The target is a NUDIX domain-containing protein from Actinomycetes.

Target sequence: MATPEYVLRLREKIGHDLLLLPGVCAVIVRENAGEREVLLVRRADNGQWTPVTGIADPGEDADTAAVRETLEETGVRIEVDRVTWIETLEPQTYANGDRCQFFDTCLLAHPVGGEARVGDEESTEVRWFPVSALPPMKARFERKVAHALSGDPRVLIGADGR

Starting nanobody, numbered sequentially along the chain: EVQLVESGGGLVKPGGSLRLSCAASGFSIDNYILAWFRQAPGKEREFVSAIGVTGFTEYADSVKGRFTISRDNAKNSLYLQMNSLRAEDTAVYYCAARDPDDDSPEYEYWGQGTLVTVSS

Structure prediction before any mutation:
Amino acid sequence: MATPEYVLRLREKIGHDLLLLPGVCAVIVRENAGEREVLLVRRADNGQWTPVTGIADPGEDADTAAVRETLEETGVRIEVDRVTWIETLEPQTYANGDRCQFFDTCLLAHPVGGEARVGDEESTEVRWFPVSALPPMKARFERKVAHALSGDPRVLIGADGR
Amino acid sequence: EVQLVESGGGLVKPGGSLRLSCAASGFSIDNYILAWFRQAPGKEREFVSAIGVTGFTEYADSVKGRFTISRDNAKNSLYLQMNSLRAEDTAVYYCAARDPDDDSPEYEYWGQGTLVTVSS
Repeated sequence: MATPEYVLRLREKIGHDLLLLPGVCAVIVRENAGEREVLLVRRADNGQWTPVTGIADPGEDADTAAVRETLEETGVRIEVDRVTWIETLEPQTYANGDRCQFFDTCLLAHPVGGEARVGDEESTEVRWFPVSALPPMKARFERKVAHALSGDPRVLIGADGR
Repeated sequence: EVQLVESGGGLVKPGGSLRLSCAASGFSIDNYILAWFRQAPGKEREFVSAIGVTGFTEYADSVKGRFTISRDNAKNSLYLQMNSLRAEDTAVYYCAARDPDDDSPEYEYWGQGTLVTVSS
């Protein structure tokens, strides 16, 4: 996830203090030849597959941020269907000492244009995966993808999905 | 001490079935991605299947529809059900575990392997 300019400027003033930041996660689903597929990206830093994730800019709603991040990272244009899960993630301390915690909004979306491709340096690969062959991921991503695909209309809250 | 120990290998005729097991000790598999790899004589080790922390599964194209990976966290174990076996499935099969929250893409724990021979 690329660090937004406003976060860099905040660090100049507050150092390593904990920042609560607005995160987004987009579970992007299409139909292809009668099978559902999910758009995933392969992170450059650890080689793991994830949904598209990002940090909202000042003034952005979660759906606007998800659309922007998906276009920047993958070249795919999406429309957001709904919020699926809201969770404050565990705090992280990065190697440089920076502390972050994300208030994360997960969204279900569908493509409306563009072709999937690597759009920036954060990812080494962008691919549509059939739902029958989704790769293992971090537990929070697997749960969010599974919930978005389930057809359950509830918006889940917290790590335990209440 | 951390260990992964495979069992269940053996000699089987083409079209037959085997079930491999991998018992973990010294750590809990609960938060690990678990996988099977195999290595035929004279060839590089290749991916067979993986199962995620919450149960997403991935299979190599060569085994899709014939092999089923599963995990039983209560027994701290990983399994591979192999059906419709073919001569090209002959290999030493290894189980492996990787922490998905670790930045390293490498599997950090490996078993010693169990030999599967598919022959008439």

All structures and outcomes here are computed predictions, and none has been tested in the lab.

What does A50L do to the starting nanobody? A50 sits in CDR2, where its methyl group just grazes the target's P136. Predicted affinity is far lower with leucine, and the nanobody can no longer be placed on the target with confidence. There may be too little room beside P136 for a larger, branched side chain. The starting design remains the parent sequence.

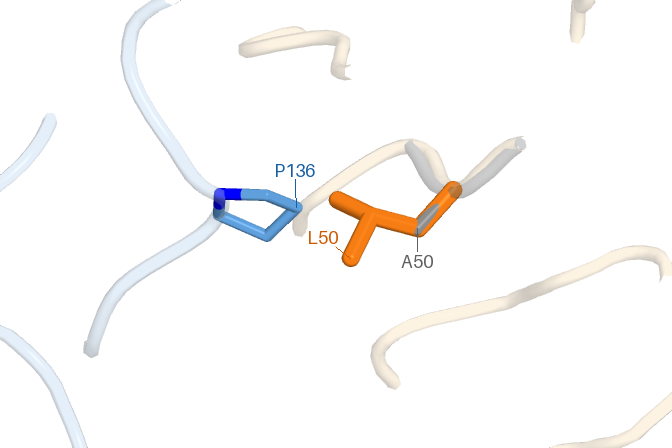
A50L is overlaid on the parent's pose near target P136, with the old side chain in gray, the new one in orange and the target in blue. Only one of the repeated predictions is pictured each time, with dashes for its possible hydrogen bonds; the discussion ignores those that don't recur across predictions.

How does F56Y fare? F56, also in CDR2, nestles among the target's L134, P135, M137, E142, V145 and A146. The swap is expected to reduce affinity sharply, and it leaves no reliable binding geometry. Tyrosine adds only a hydroxyl, but this patch is mostly nonpolar, and burying a polar group there is probably costly.

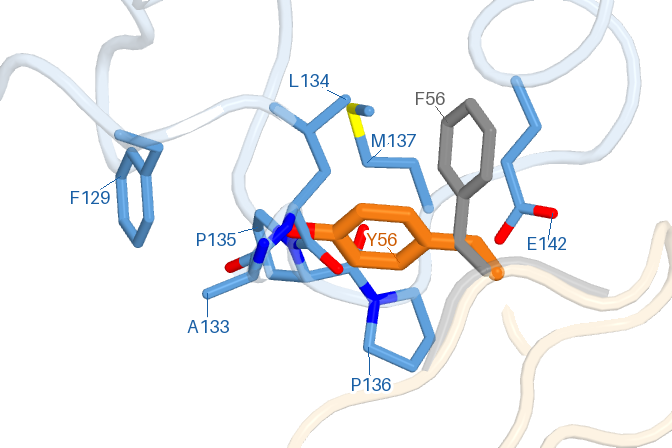
F56Y is overlaid on the parent's pose, with target F129, A133, L134, P135, P136, M137 and E142.

What happens with T54V+D102S? In CDR2, T54 lies against target E142 and R143, hydrogen bonding to E142 through both side chain and backbone. In CDR3, D102 only brushes target Q48. Together the swaps are expected to enhance affinity, and this design becomes the parent sequence.

V54 gives up the side-chain hydrogen bond but keeps the backbone bond and the packing, while S102 gains a backbone hydrogen bond with Q48. Valine has nearly the shape of threonine, which suggests that fit matters more at 54 than the hydroxyl does. Either swap, or both, could account for the gain.

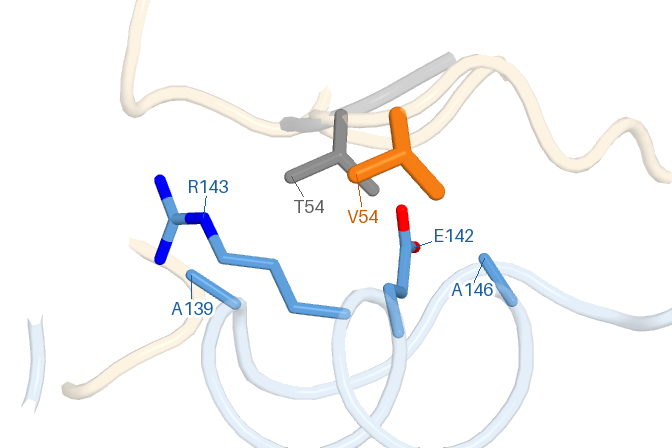
T54V is shown with target A139, E142, R143 and A146.

What does F56Y do in this new background? Here the phenylalanine touches target L134, P135, M137, E142 and V145. The result is again a large predicted loss, with no trustworthy pose. The repeat suggests that the difficulty lies in the ring's immediate surroundings.

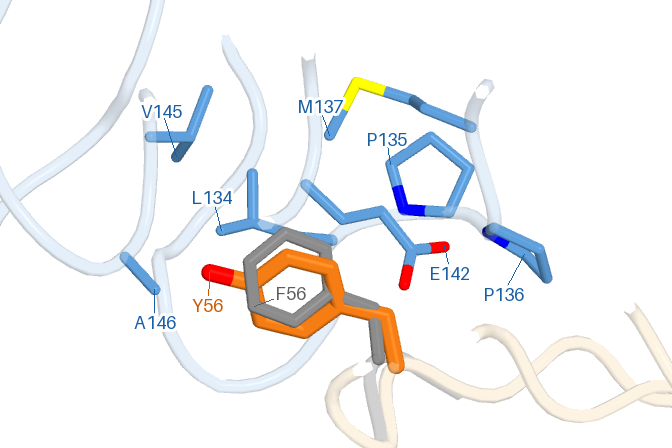
F56Y appears among target L134, P135, P136, M137, E142, V145 and A146.

What if one CDR2 side chain grows while its neighbor shrinks, as in V53F+V54A? V53 rests on target A139 and V54 on target E142 and R143, and each has a backbone hydrogen bond with E142. Predicted affinity is lower than the parent's, so neither swap is kept.

Both backbone bonds survive. F53 touches R143 as well as A139, but A54 no longer reaches R143, and the nanobody's D101 loses its backbone hydrogen bond with target K138. Thinner packing at 54 is a plausible cause, though the phenylalanine could also contribute.

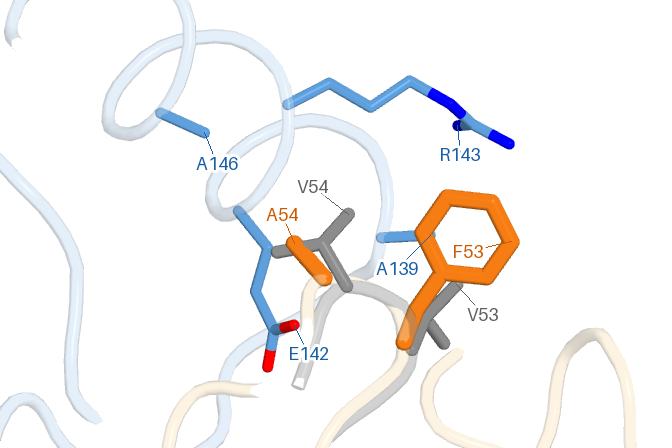
V53F+V54A is shown beside target A139, E142, R143 and A146.

How does F56N+D101W compare with the parent sequence? F56 occupies the patch around target L134, M137 and V145, while D101 in CDR3 makes that backbone bond with target K138. The pair is predicted to be very harmful, and the modelled complex is too uncertain to read contacts from. A small, polar asparagine seems a poor substitute for a ring among greasy side chains, but this design alone cannot separate the swaps.

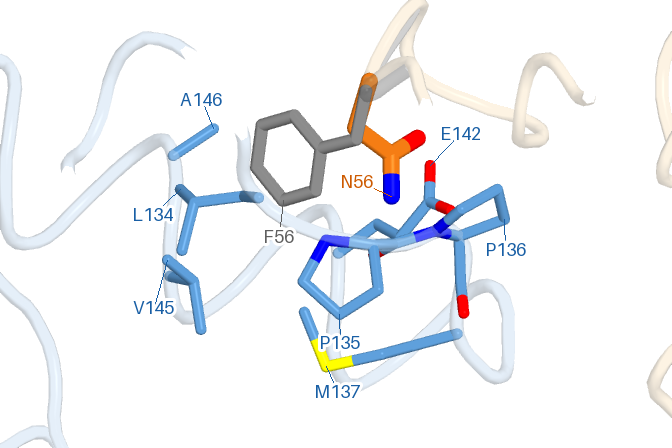
F56N is overlaid on the parent's pose, among target residues including L134, M137, E142 and V145.

What comes of V54H on its own? The valine lies against E142 and R143 on a target helix, with a backbone hydrogen bond to E142. Histidine is expected to hurt badly, and no convincing pose emerges. Threonine and valine both fit here, so a bulkier ring may crowd the helix and pull the backbone out of bonding range.

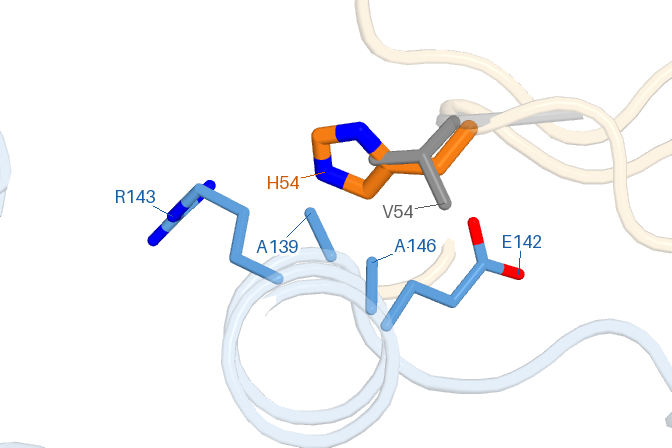
V54H is drawn with target A139, E142, R143 and A146.

And D101W by itself? The aspartate's link to the target is its backbone hydrogen bond with K138. This swap is predicted to be harmless but offers no clear benefit, so the parent keeps D101.

W101 only skims target K138 and R140, and the nanobody's P100 stops packing against K138. These contacts appear to be dispensable. Because tryptophan is tolerated here, F56N is the likely source of the loss in F56N+D101W.

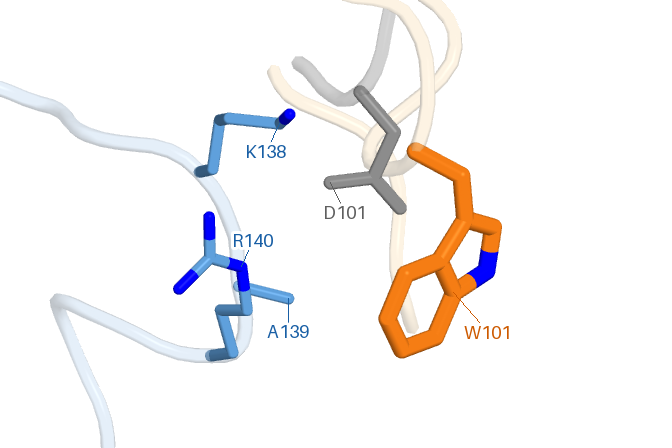
D101W is shown near target K138, A139 and R140.

What is the effect of P105L, further along CDR3? The proline makes only glancing contact with target N46. Leucine brings a predicted gain and joins the parent sequence. L105 settles against Q48 on a target strand, probably because its longer side chain reaches a surface that proline's compact ring cannot. Removing proline may also give the loop more freedom to adjust.

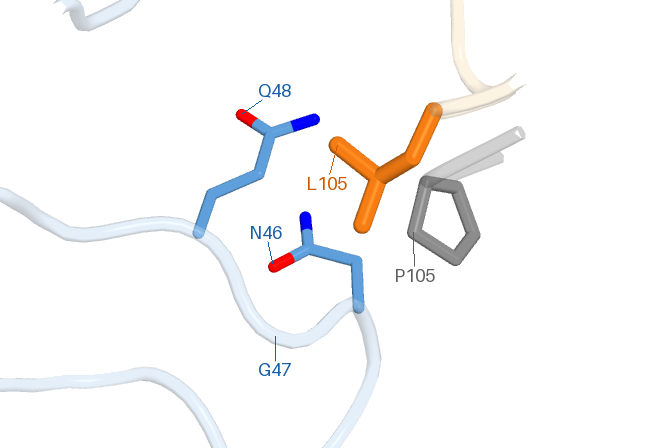
P105L is shown with target N46, G47 and Q48.

How much does one methyl group matter in G52A? G52 in CDR2 is in faint contact with target P136 and E142. Predicted affinity falls steeply, and the nanobody's placement becomes uncertain. Glycine permits close approaches and backbone angles that other residues resist, and either could be what this loop needs.

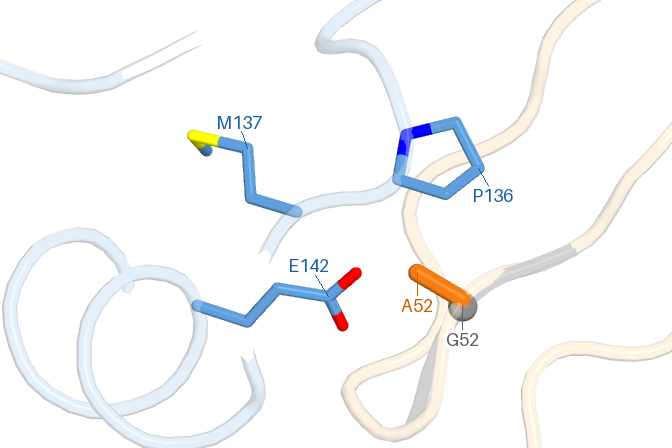
G52A is overlaid on the parent's pose beside target P136, M137 and E142.

What about I33N+F56Y? I33 in CDR1 leans on target P136, and F56 now contacts target L134, M137, E142, V145 and A146. The combination is expected to reduce affinity greatly, and it yields no dependable pose. Both swaps add polarity to nonpolar contacts. However, F56Y alone does similar damage in earlier parents, so little can be concluded about asparagine at 33.

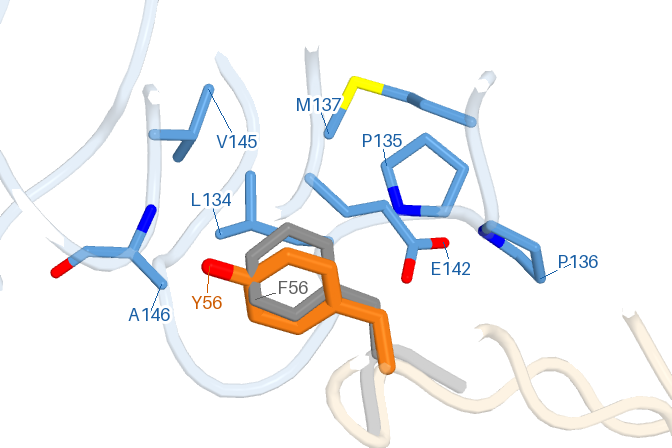
F56Y is drawn among target residues including L134, P136, M137, V145 and A146.

Does D30S make a difference? D30 belongs to CDR1 and has no consistent contact with the target. Predicted affinity is essentially unchanged, and the swap is not carried forward. Serine finds no lasting partner either, so this position probably lies too far from the interface for its charge to matter.

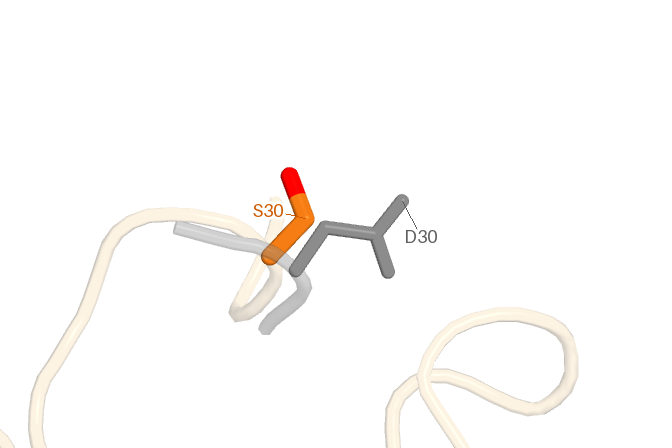
D30S is shown with no target residue close enough to draw.

What does trimming a methyl group with T57S do? T57 in CDR2 pairs with target L134 through a hydrogen bond between their backbones. The swap is predicted to be helpful, and S57 enters the parent sequence. Serine makes the same bond, so the contacts do not explain the gain.

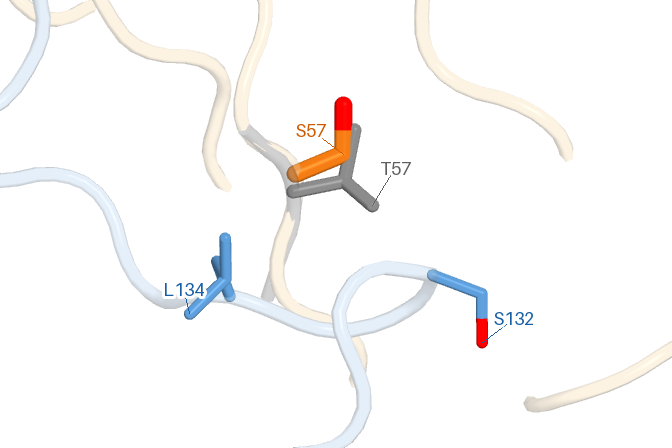
T57S is shown next to target S132 and L134.

How does the interface respond to I33Y? The isoleucine sits against the ring of target P136. Tyrosine produces a large predicted loss, so I33 stays.

Y33 still touches P136, but over in CDR3, L105 loses a contact it has with target G47 in the parent. The larger ring may nudge the nanobody out of position, although that small change in contacts hardly accounts for the size of the drop.

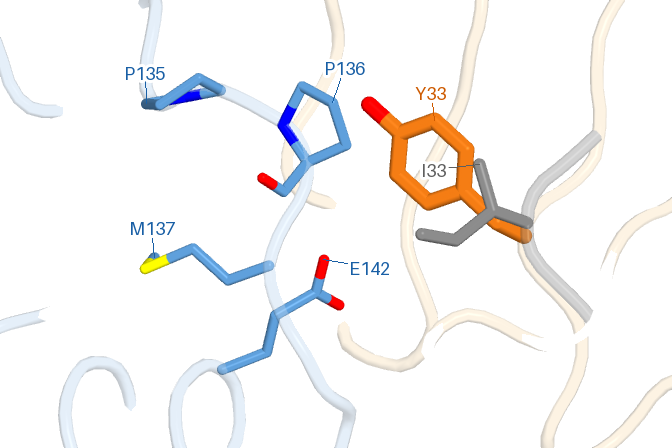
I33Y appears with target P135, P136, M137 and E142.

Where does V53H lead? V53 touches target A139 and has a backbone hydrogen bond with target E142. Histidine is expected to help, and the swap is kept.

H53 retains those contacts, extends alongside target R143 and hydrogen bonds to it. Elsewhere, the nanobody's I33 picks up target M137 and its P100 gains a backbone hydrogen bond with target Q48. Meanwhile, target K138 loses its backbone bond with D101 and a salt bridge with D103, both in CDR3.

Phenylalanine at 53 also reaches R143, but its ring cannot make a conventional hydrogen bond, which may be histidine's advantage. The comparison is tentative because V53F appears only together with V54A.

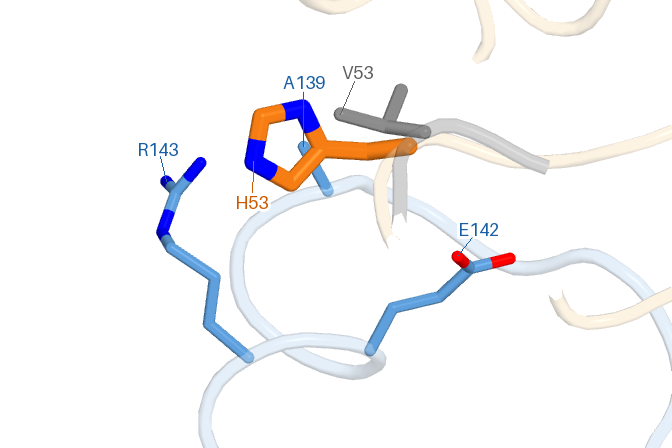
V53H is shown with target A139, E142 and R143.

The best design overall is V53H+T54V+T57S+D102S+P105L. Its predicted affinity is far higher than the starting nanobody's, and its interface is modelled with confidence.

Final sequence: EVQLVESGGGLVKPGGSLRLSCAASGFSIDNYILAWFRQAPGKEREFVSAIGHVGFSEYADSVKGRFTISRDNAKNSLYLQMNSLRAEDTAVYYCAARDPDSDSLEYEYWGQGTLVTVSS

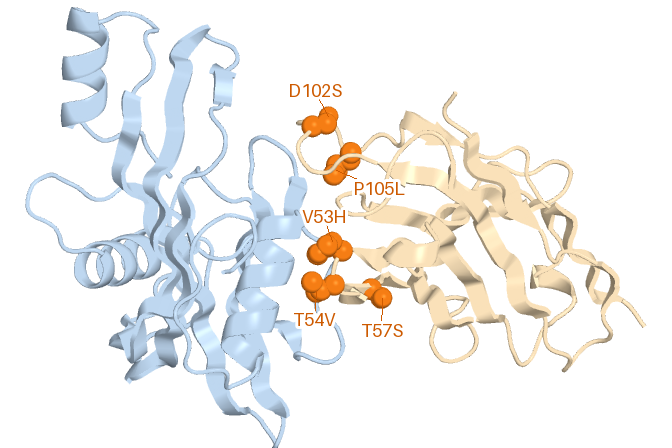
The whole final complex has the target in pale blue and the nanobody in pale orange, with side chains that differ from the start as orange spheres.

So what does this target want from a binder? The predictions favor a CDR2 fitted closely to the target's loop and helix from L134 to A146. At its center is the nanobody's F56, a plain aromatic ring in a mostly nonpolar patch, with backbone hydrogen bonds running from 53 and 54 to target E142 and from 57 to target L134. The favored side chains are a compact, branched one such as valine at 54, a hydrogen-bonding histidine at 53 to meet target R143, and serine at 57.

The other loops support this core. In CDR1, the aliphatic I33 covers target P136 and M137, while N31 touches target A139. CDR3 does best when it engages target Q48, with leucine at 105 and backbone hydrogen bonds from P100 and S102. Positions 30 and 101 tolerate the swaps tried there.

The predictions argue against polar groups at 56, bulky rings at 33 or 54, and enlarging A50 or G52. Those last two residues make very little contact with the target, yet their small size appears to be what lets the rest of the interface fit.